A loop tryptophan, with an arginine two positions to either side, marks this site on bacterial uroporphyrin-III C-methyltransferase. The binder is a helical miniprotein of 63 residues. All structures and outcomes here are computed, and none has been tested experimentally.

Target sequence: MAKRSPRISITRAYAAAKAAAAGEYRVLVDRLWPRGVSKDSLHLDEWRKEIAPTAELRRWFGHREDRWDEFRIRYAAELAEKKDDLKELRSLPAKHHLVLLYGARDEEHNNAVVLRDVLLRRRIRKST

Starting binder, the first working design: QDDGISDDQLEDLAEEFLDEGVSDPGGALLALLKEYDYTEEEQRRIERRFMRELERRRRERRQ

Here is the predicted structure of the unmutated complex.
């Protein structure tokens, strides 16, 4: 019988106040540490700054909804150049509930959403 | 840590921006900060600190 899909969830860092549940592996995937959050309160297992979108891509995107589809494609292309990082992250759900932490206010249009889709090998396509 | 971003973080970020060849580093920084609930006053202070570090590193690379 085929295994169920890997457990990968996304949680905004400011909402991740509780101690990590057993079996969670918590990874911050932003370039910056979340403002005002102590290391003790975040219960972070790993901070992977290098997996975040490049500065130019983030500036171009600017969280404009009309650029979301293209941002997804371009960030996925950046991630395709980081094969070793993706391999490591994909290995974690076999033993853990992988939790991707991000700081951005926009919970629907952020880098963690795209990263989760890439880790799950979902197709990144235009919504036309 | 001043304004919630340490000098070490700003130095690291400046090096990354130079490595990437970012054409508008101040604008890219401000876009990043706007995602993180920094006040406008904090953003201005962080931008000033960042641009100072960026220029210092630019000079070092030109030698």

Every mutation is in the binder, and each mutant is compared with the working design.

Q: Binder Leu32 rests against the target's own Leu32 and Arg58. What does p.Leu32Tyr do?

A: It scores about level. Tyrosine keeps both contacts, reaches target Arg31 and Ala55, and hydrogen-bonds to the target's Pro53 backbone. Extra contacts alone apparently bring no gain.

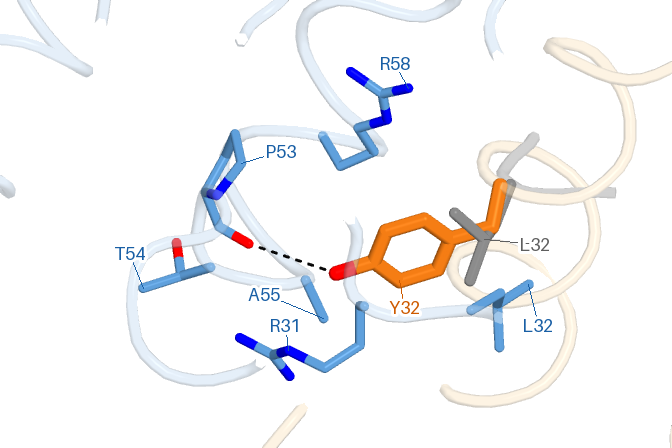
Here p.Leu32Tyr is shown near target Arg31, Leu32 and Arg58, with the old side chain gray, the new one orange and target residues blue. These views use one predicted model apiece and draw its polar contacts as dashes; some don't hold up in repeat predictions, and the text doesn't count them.

Q: Binder Glu35 hydrogen-bonds to target His63 and the Arg105 backbone, while binder Tyr38 leans on target Arg35. How does p.Glu35Asn + p.Tyr38Phe fare?

A: The calculation shows no clear preference. The mutant's placement is uncertain, so its contacts cannot be read.

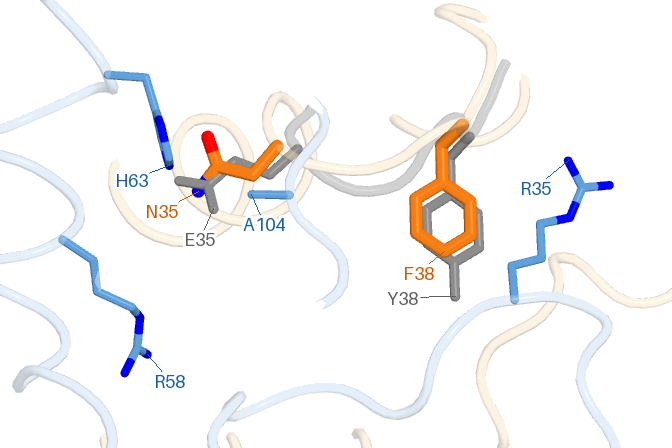
The mutations p.Glu35Asn + p.Tyr38Phe appear with target Arg35 and His63.

Q: Binder Leu13 and Glu16 lie against target Arg31, Glu16 forming a salt bridge, and binder Glu35 meets target His63. What follows from p.Leu13Phe + p.Glu16Val + p.Glu35Val?

A: The trio is predicted to diminish binding, and no reliable pose emerges. Removing two acids from an arginine-rich interface may contribute.

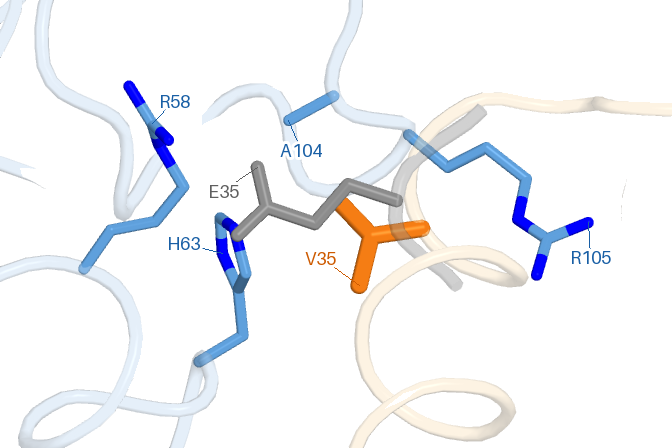
This view shows p.Glu35Val near target His63 and Arg105.

Q: Binder Asp12 pairs with target Arg31 and Lys49, binder Glu20 hydrogen-bonds to the target's Ala55 backbone, and binder Asp37 pairs with target Arg12 and Arg105. What about p.Asp12Trp + p.Glu20Leu + p.Asp37Leu?

A: This mutant is disfavored by the calculation, and its docking is unclear. Hydrophobic side chains cannot make those polar bonds, a plausible cost that cannot be assigned to one position.

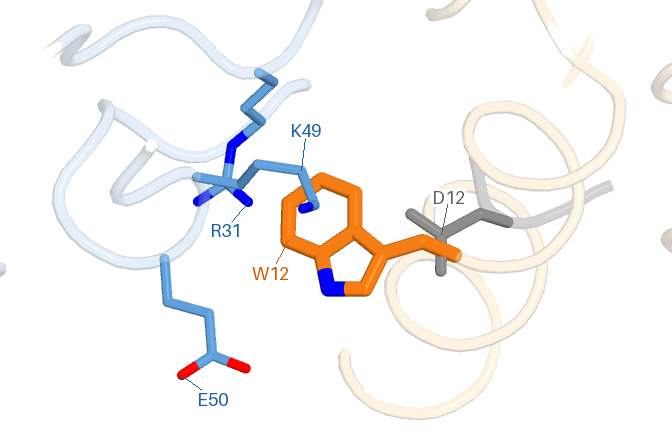
Target Arg31 and Lys49 are drawn around p.Asp12Trp.

Q: Binder Asp24 forms a salt bridge with target Arg59, and binder Leu33 grazes target Leu32. What comes of p.Asp24Glu + p.Leu33Gln?

A: The pair is expected to hurt and yields no dependable pose. Charge is preserved, so the acid's extra length or the lost leucine could be responsible.

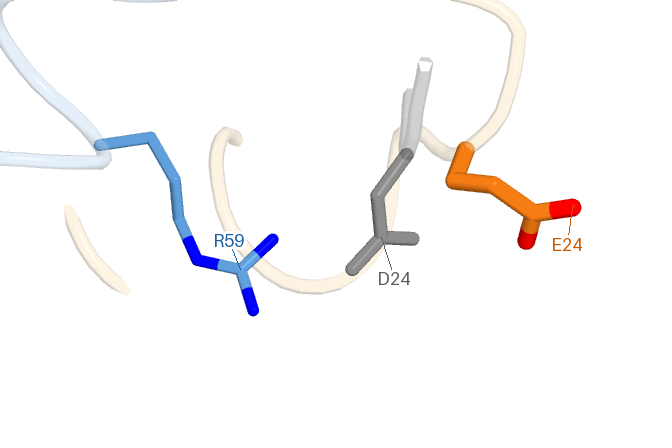
Overlaid on the earlier design's pose, p.Asp24Glu appears with target Arg59.

Q: Binder Glu16 both lies against and pairs with target Arg31. What happens with p.Glu16Asp?

A: Predicted binding is essentially unchanged. The shorter acid keeps the salt bridge without the packing, suggesting that this packing matters little.

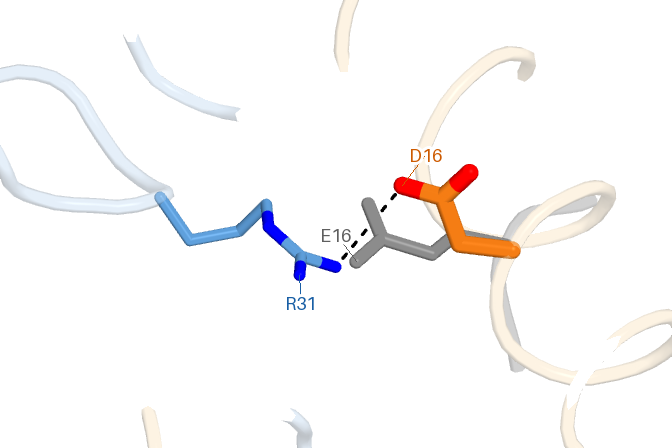
The close-up shows p.Glu16Asp and target Arg31.

Q: Binder Gln9 skims target Trp33 and Trp47, binder Phe17 covers target Ala55, and binder Ala28 meets target Arg59. How does p.Gln9Tyr + p.Phe17Leu + p.Ala28Gly compare?

A: It scores below the working design and cannot be placed reliably. Losing the ring at 17 or loosening a helix with glycine might explain this, as might the added bulk at 9.

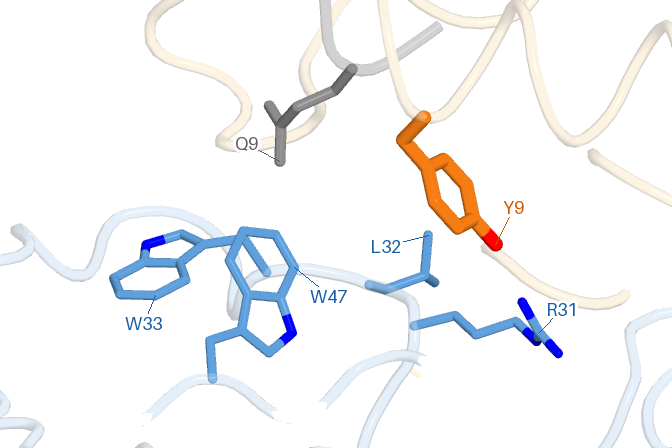
Target Trp33 and Trp47 accompany p.Gln9Tyr.

Q: Binder Tyr36 hydrogen-bonds to target Asp30 and touches target Leu32 and Gly103. What is the effect of p.Tyr36His?

A: It is expected neither to help nor to hurt. Histidine keeps the latter two contacts but loses target Asp30, and binder Asp12 loses its bridge to target Arg31. The contacts do not explain this tolerance.

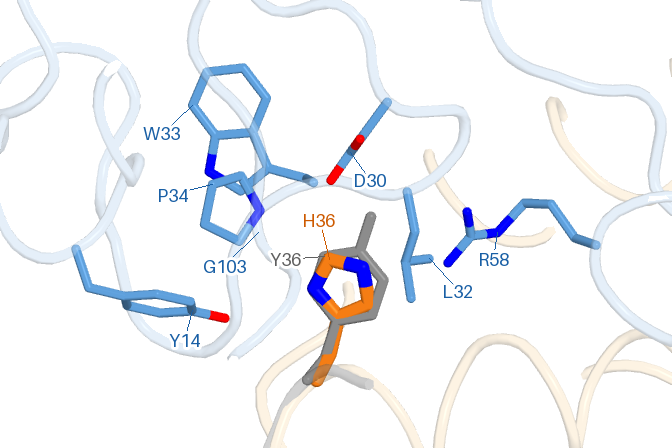
Here p.Tyr36His appears among target Asp30, Leu32 and Gly103.

Q: Binder Phe17, in the first helix, covers target Ala55. What does p.Phe17Tyr bring?

A: It is predicted to boost binding and enters the working design. Tyrosine covers the same alanine. Its hydroxyl may suit the polar surroundings, though no new bond accounts for the gain.

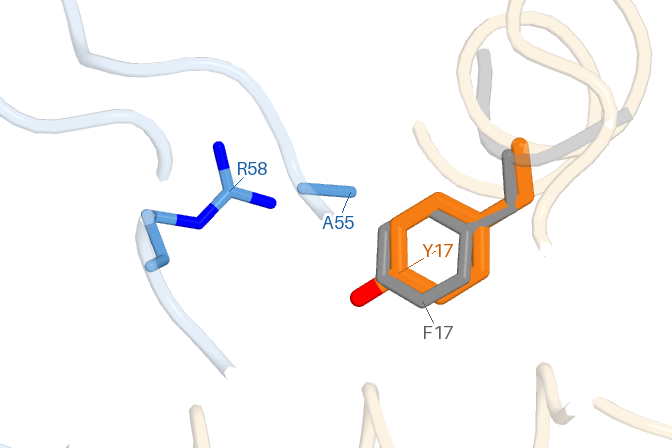
The mutation p.Phe17Tyr is shown with target Ala55 and Arg58.

Q: Binder Glu16 now pairs with target Arg31 and Arg58, binder Glu20 hydrogen-bonds to the backbone of target Ala55 and Glu56, and binder Gly27 brushes target Arg59. What results from p.Glu16Trp + p.Glu20Asp + p.Gly27Asp?

A: The calculation disfavors it. Binder Trp16 spreads over target Arg31, Thr54 and Ala55, while binder Asp20 has no lasting contact. Binder Asp27 bridges to target Arg59, but binder Asp24 loses that partner. The new bridge thus seems a mere exchange, and the shorter acid at 20 may not reach the backbone.

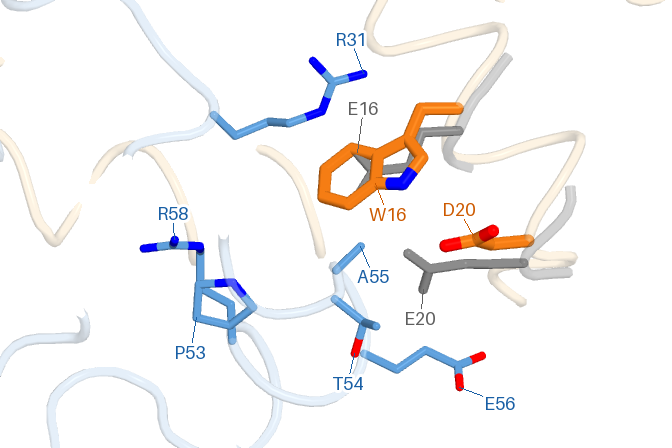
Target Arg31, Thr54 and Ala55 are drawn with p.Glu16Trp + p.Glu20Asp.

Q: Binder Glu16 pairs with target Arg31 and Arg58, and binder Leu32 rests on target Leu32 and Arg58. Where does p.Glu16Thr + p.Leu32Asp land?

A: It scores far above the working design and replaces it. Binder Thr16 hydrogen-bonds to target Arg31, while binder Asp32 still touches target Leu32 and bridges to target Arg58. That arginine may be better served by an acid at 32 than at 16, although neither mutation is tested alone.

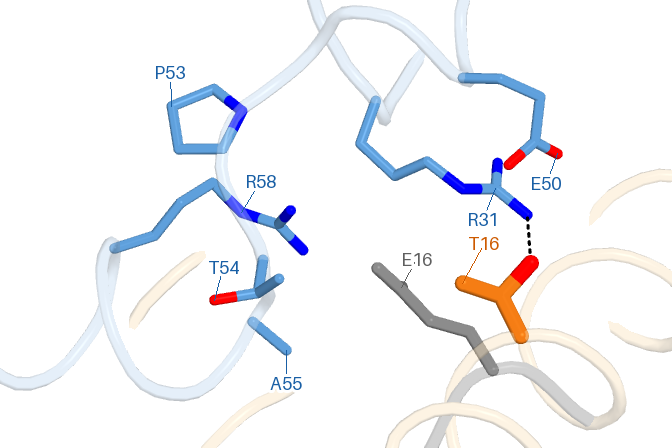
This view shows p.Glu16Thr near target Arg31 and Arg58.

Q: Binder Glu47, in the third helix, has no persistent target contact. What does p.Glu47His do?

A: It is expected to hurt. Histidine makes no lasting contact either, so the interface offers no explanation. An effect on the binder's fold or net charge is possible.

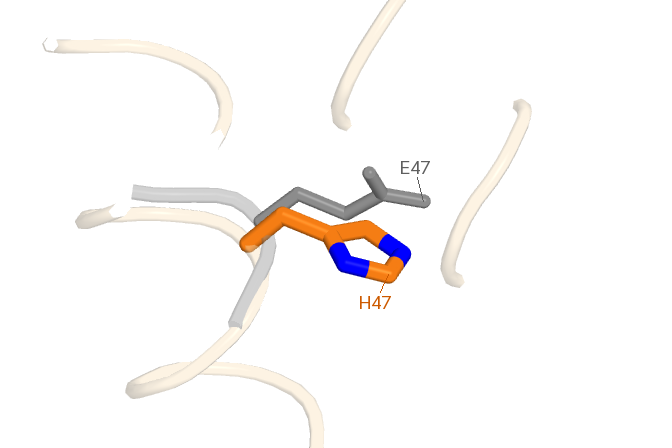
The mutation p.Glu47His is shown, with no target residue near enough to draw.

Q: Binder Leu13 touches target Arg31 and Leu32, binder Glu20 holds the target's Ala55 backbone, and binder Asp24 pairs with target Arg59. How does p.Leu13Phe + p.Glu20Arg + p.Asp24Lys fare?

A: It is predicted to diminish binding sharply, with no trustworthy pose. Two acids become bases facing a positive surface, so repulsion is likely, and phenylalanine may add crowding.

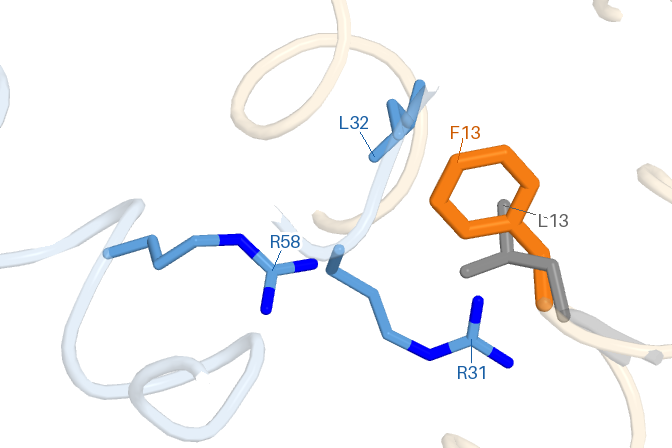
Laid onto the earlier design's pose, p.Leu13Phe appears with target Arg31, Leu32 and Arg58.

Q: Binder Ile5 now has no stable target contact, binder Gln9 rests on target Trp47, and binder Ala28 grazes target Ala55 and Arg59. What about p.Ile5Met + p.Gln9Glu + p.Ala28Ser?

A: The calculation favors this mutant, which becomes the working design. The new contacts are faint: binder Met5 with target Leu32, binder Glu9 with target Trp33 and Trp47, and binder Ser28 with target Ala55, Glu56 and Arg59. Binder Thr16 also settles against target Arg31. Added negative charge may help, but the cause is unresolved.

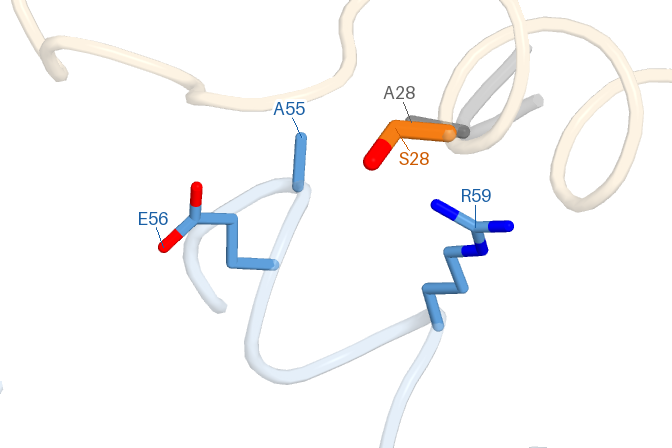
Target Ala55, Glu56 and Arg59 surround p.Ala28Ser.

Q: Binder Asp24 and Glu42 bridge to target Arg59 and Arg35, respectively, and binder Glu35 hydrogen-bonds to target His63. What follows from p.Asp24Asn + p.Glu35Thr + p.Glu42Leu?

A: It scores far below the working design, and its position is uncertain. Three acids disappear, probably taking both salt bridges with them.

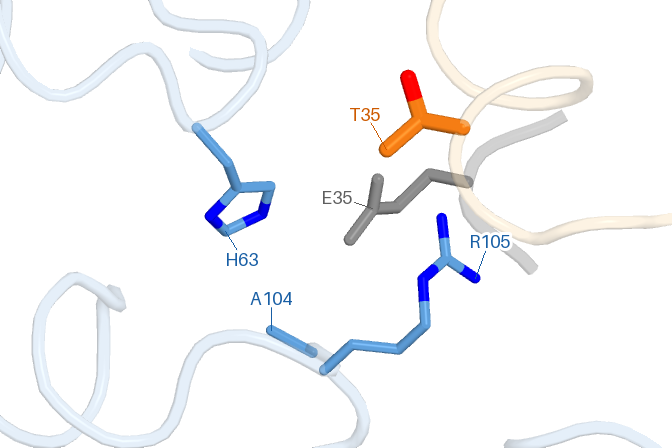
Superimposed on the earlier design's pose, p.Glu35Thr appears near target His63 and Arg105.

Q: Binder Leu13 lies against target Arg31, and binder Val22 against target Glu56. What comes of p.Leu13Asp + p.Val22Ser?

A: The pair is strongly disfavored by the calculation and has no convincing pose. Both nonpolar contacts are probably lost, and the leucine may also support the binder's fold. An added acid is apparently not enough, even beside an arginine.

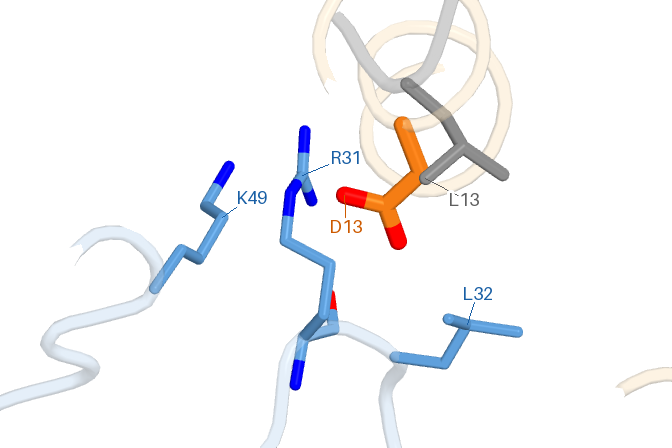
Set onto the earlier design's pose, p.Leu13Asp appears with target Arg31, Leu32 and Lys49.

The best design overall carries p.Ile5Met + p.Gln9Glu + p.Glu16Thr + p.Phe17Tyr + p.Ala28Ser + p.Leu32Asp. It scores far above the start, and its interface is predicted with confidence.

Final sequence: QDDGMSDDELEDLAETYLDEGVSDPGGSLLADLKEYDYTEEEQRRIERRFMRELERRRRERRQ

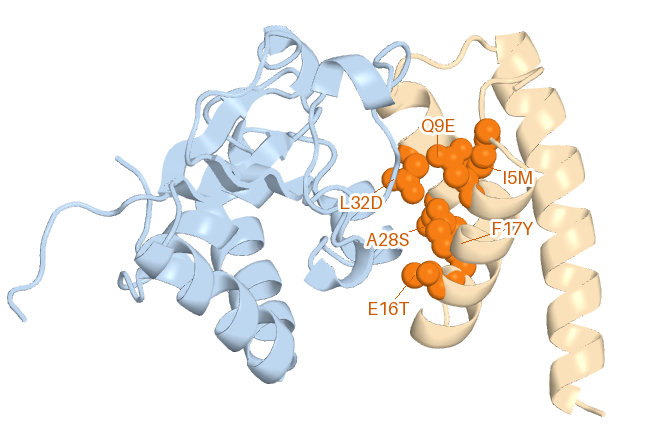
The whole final complex shows the target pale blue, the binder pale orange and side chains that differ from the start as orange spheres.

Against this target, the predictions favor well-placed acids: binder Asp12 facing target Arg31 and Lys49, binder Asp24 facing target Arg59, binder Asp32 facing target Arg58, binder Asp37 facing target Arg105, and binder Glu42 facing target Arg35. They also favor a glutamate at binder position 20 that reaches the target's Ala55 backbone, and a small polar residue at 16 alongside the acid at 32.

Packing comes from binder Leu13 on target Arg31, binder Tyr17 on target Ala55, and binder Val22 on target Glu56. Binder Tyr36 covers the target's tryptophan loop, though histidine is tolerated there in the starting design.

The predictions discourage turning interface acids into bases, stripping several acids at once, and making the nonpolar contacts polar. Every mutant altering binder Leu13, Glu20 or Asp24 scores lower, but always with other mutations present, so their individual importance remains an inference.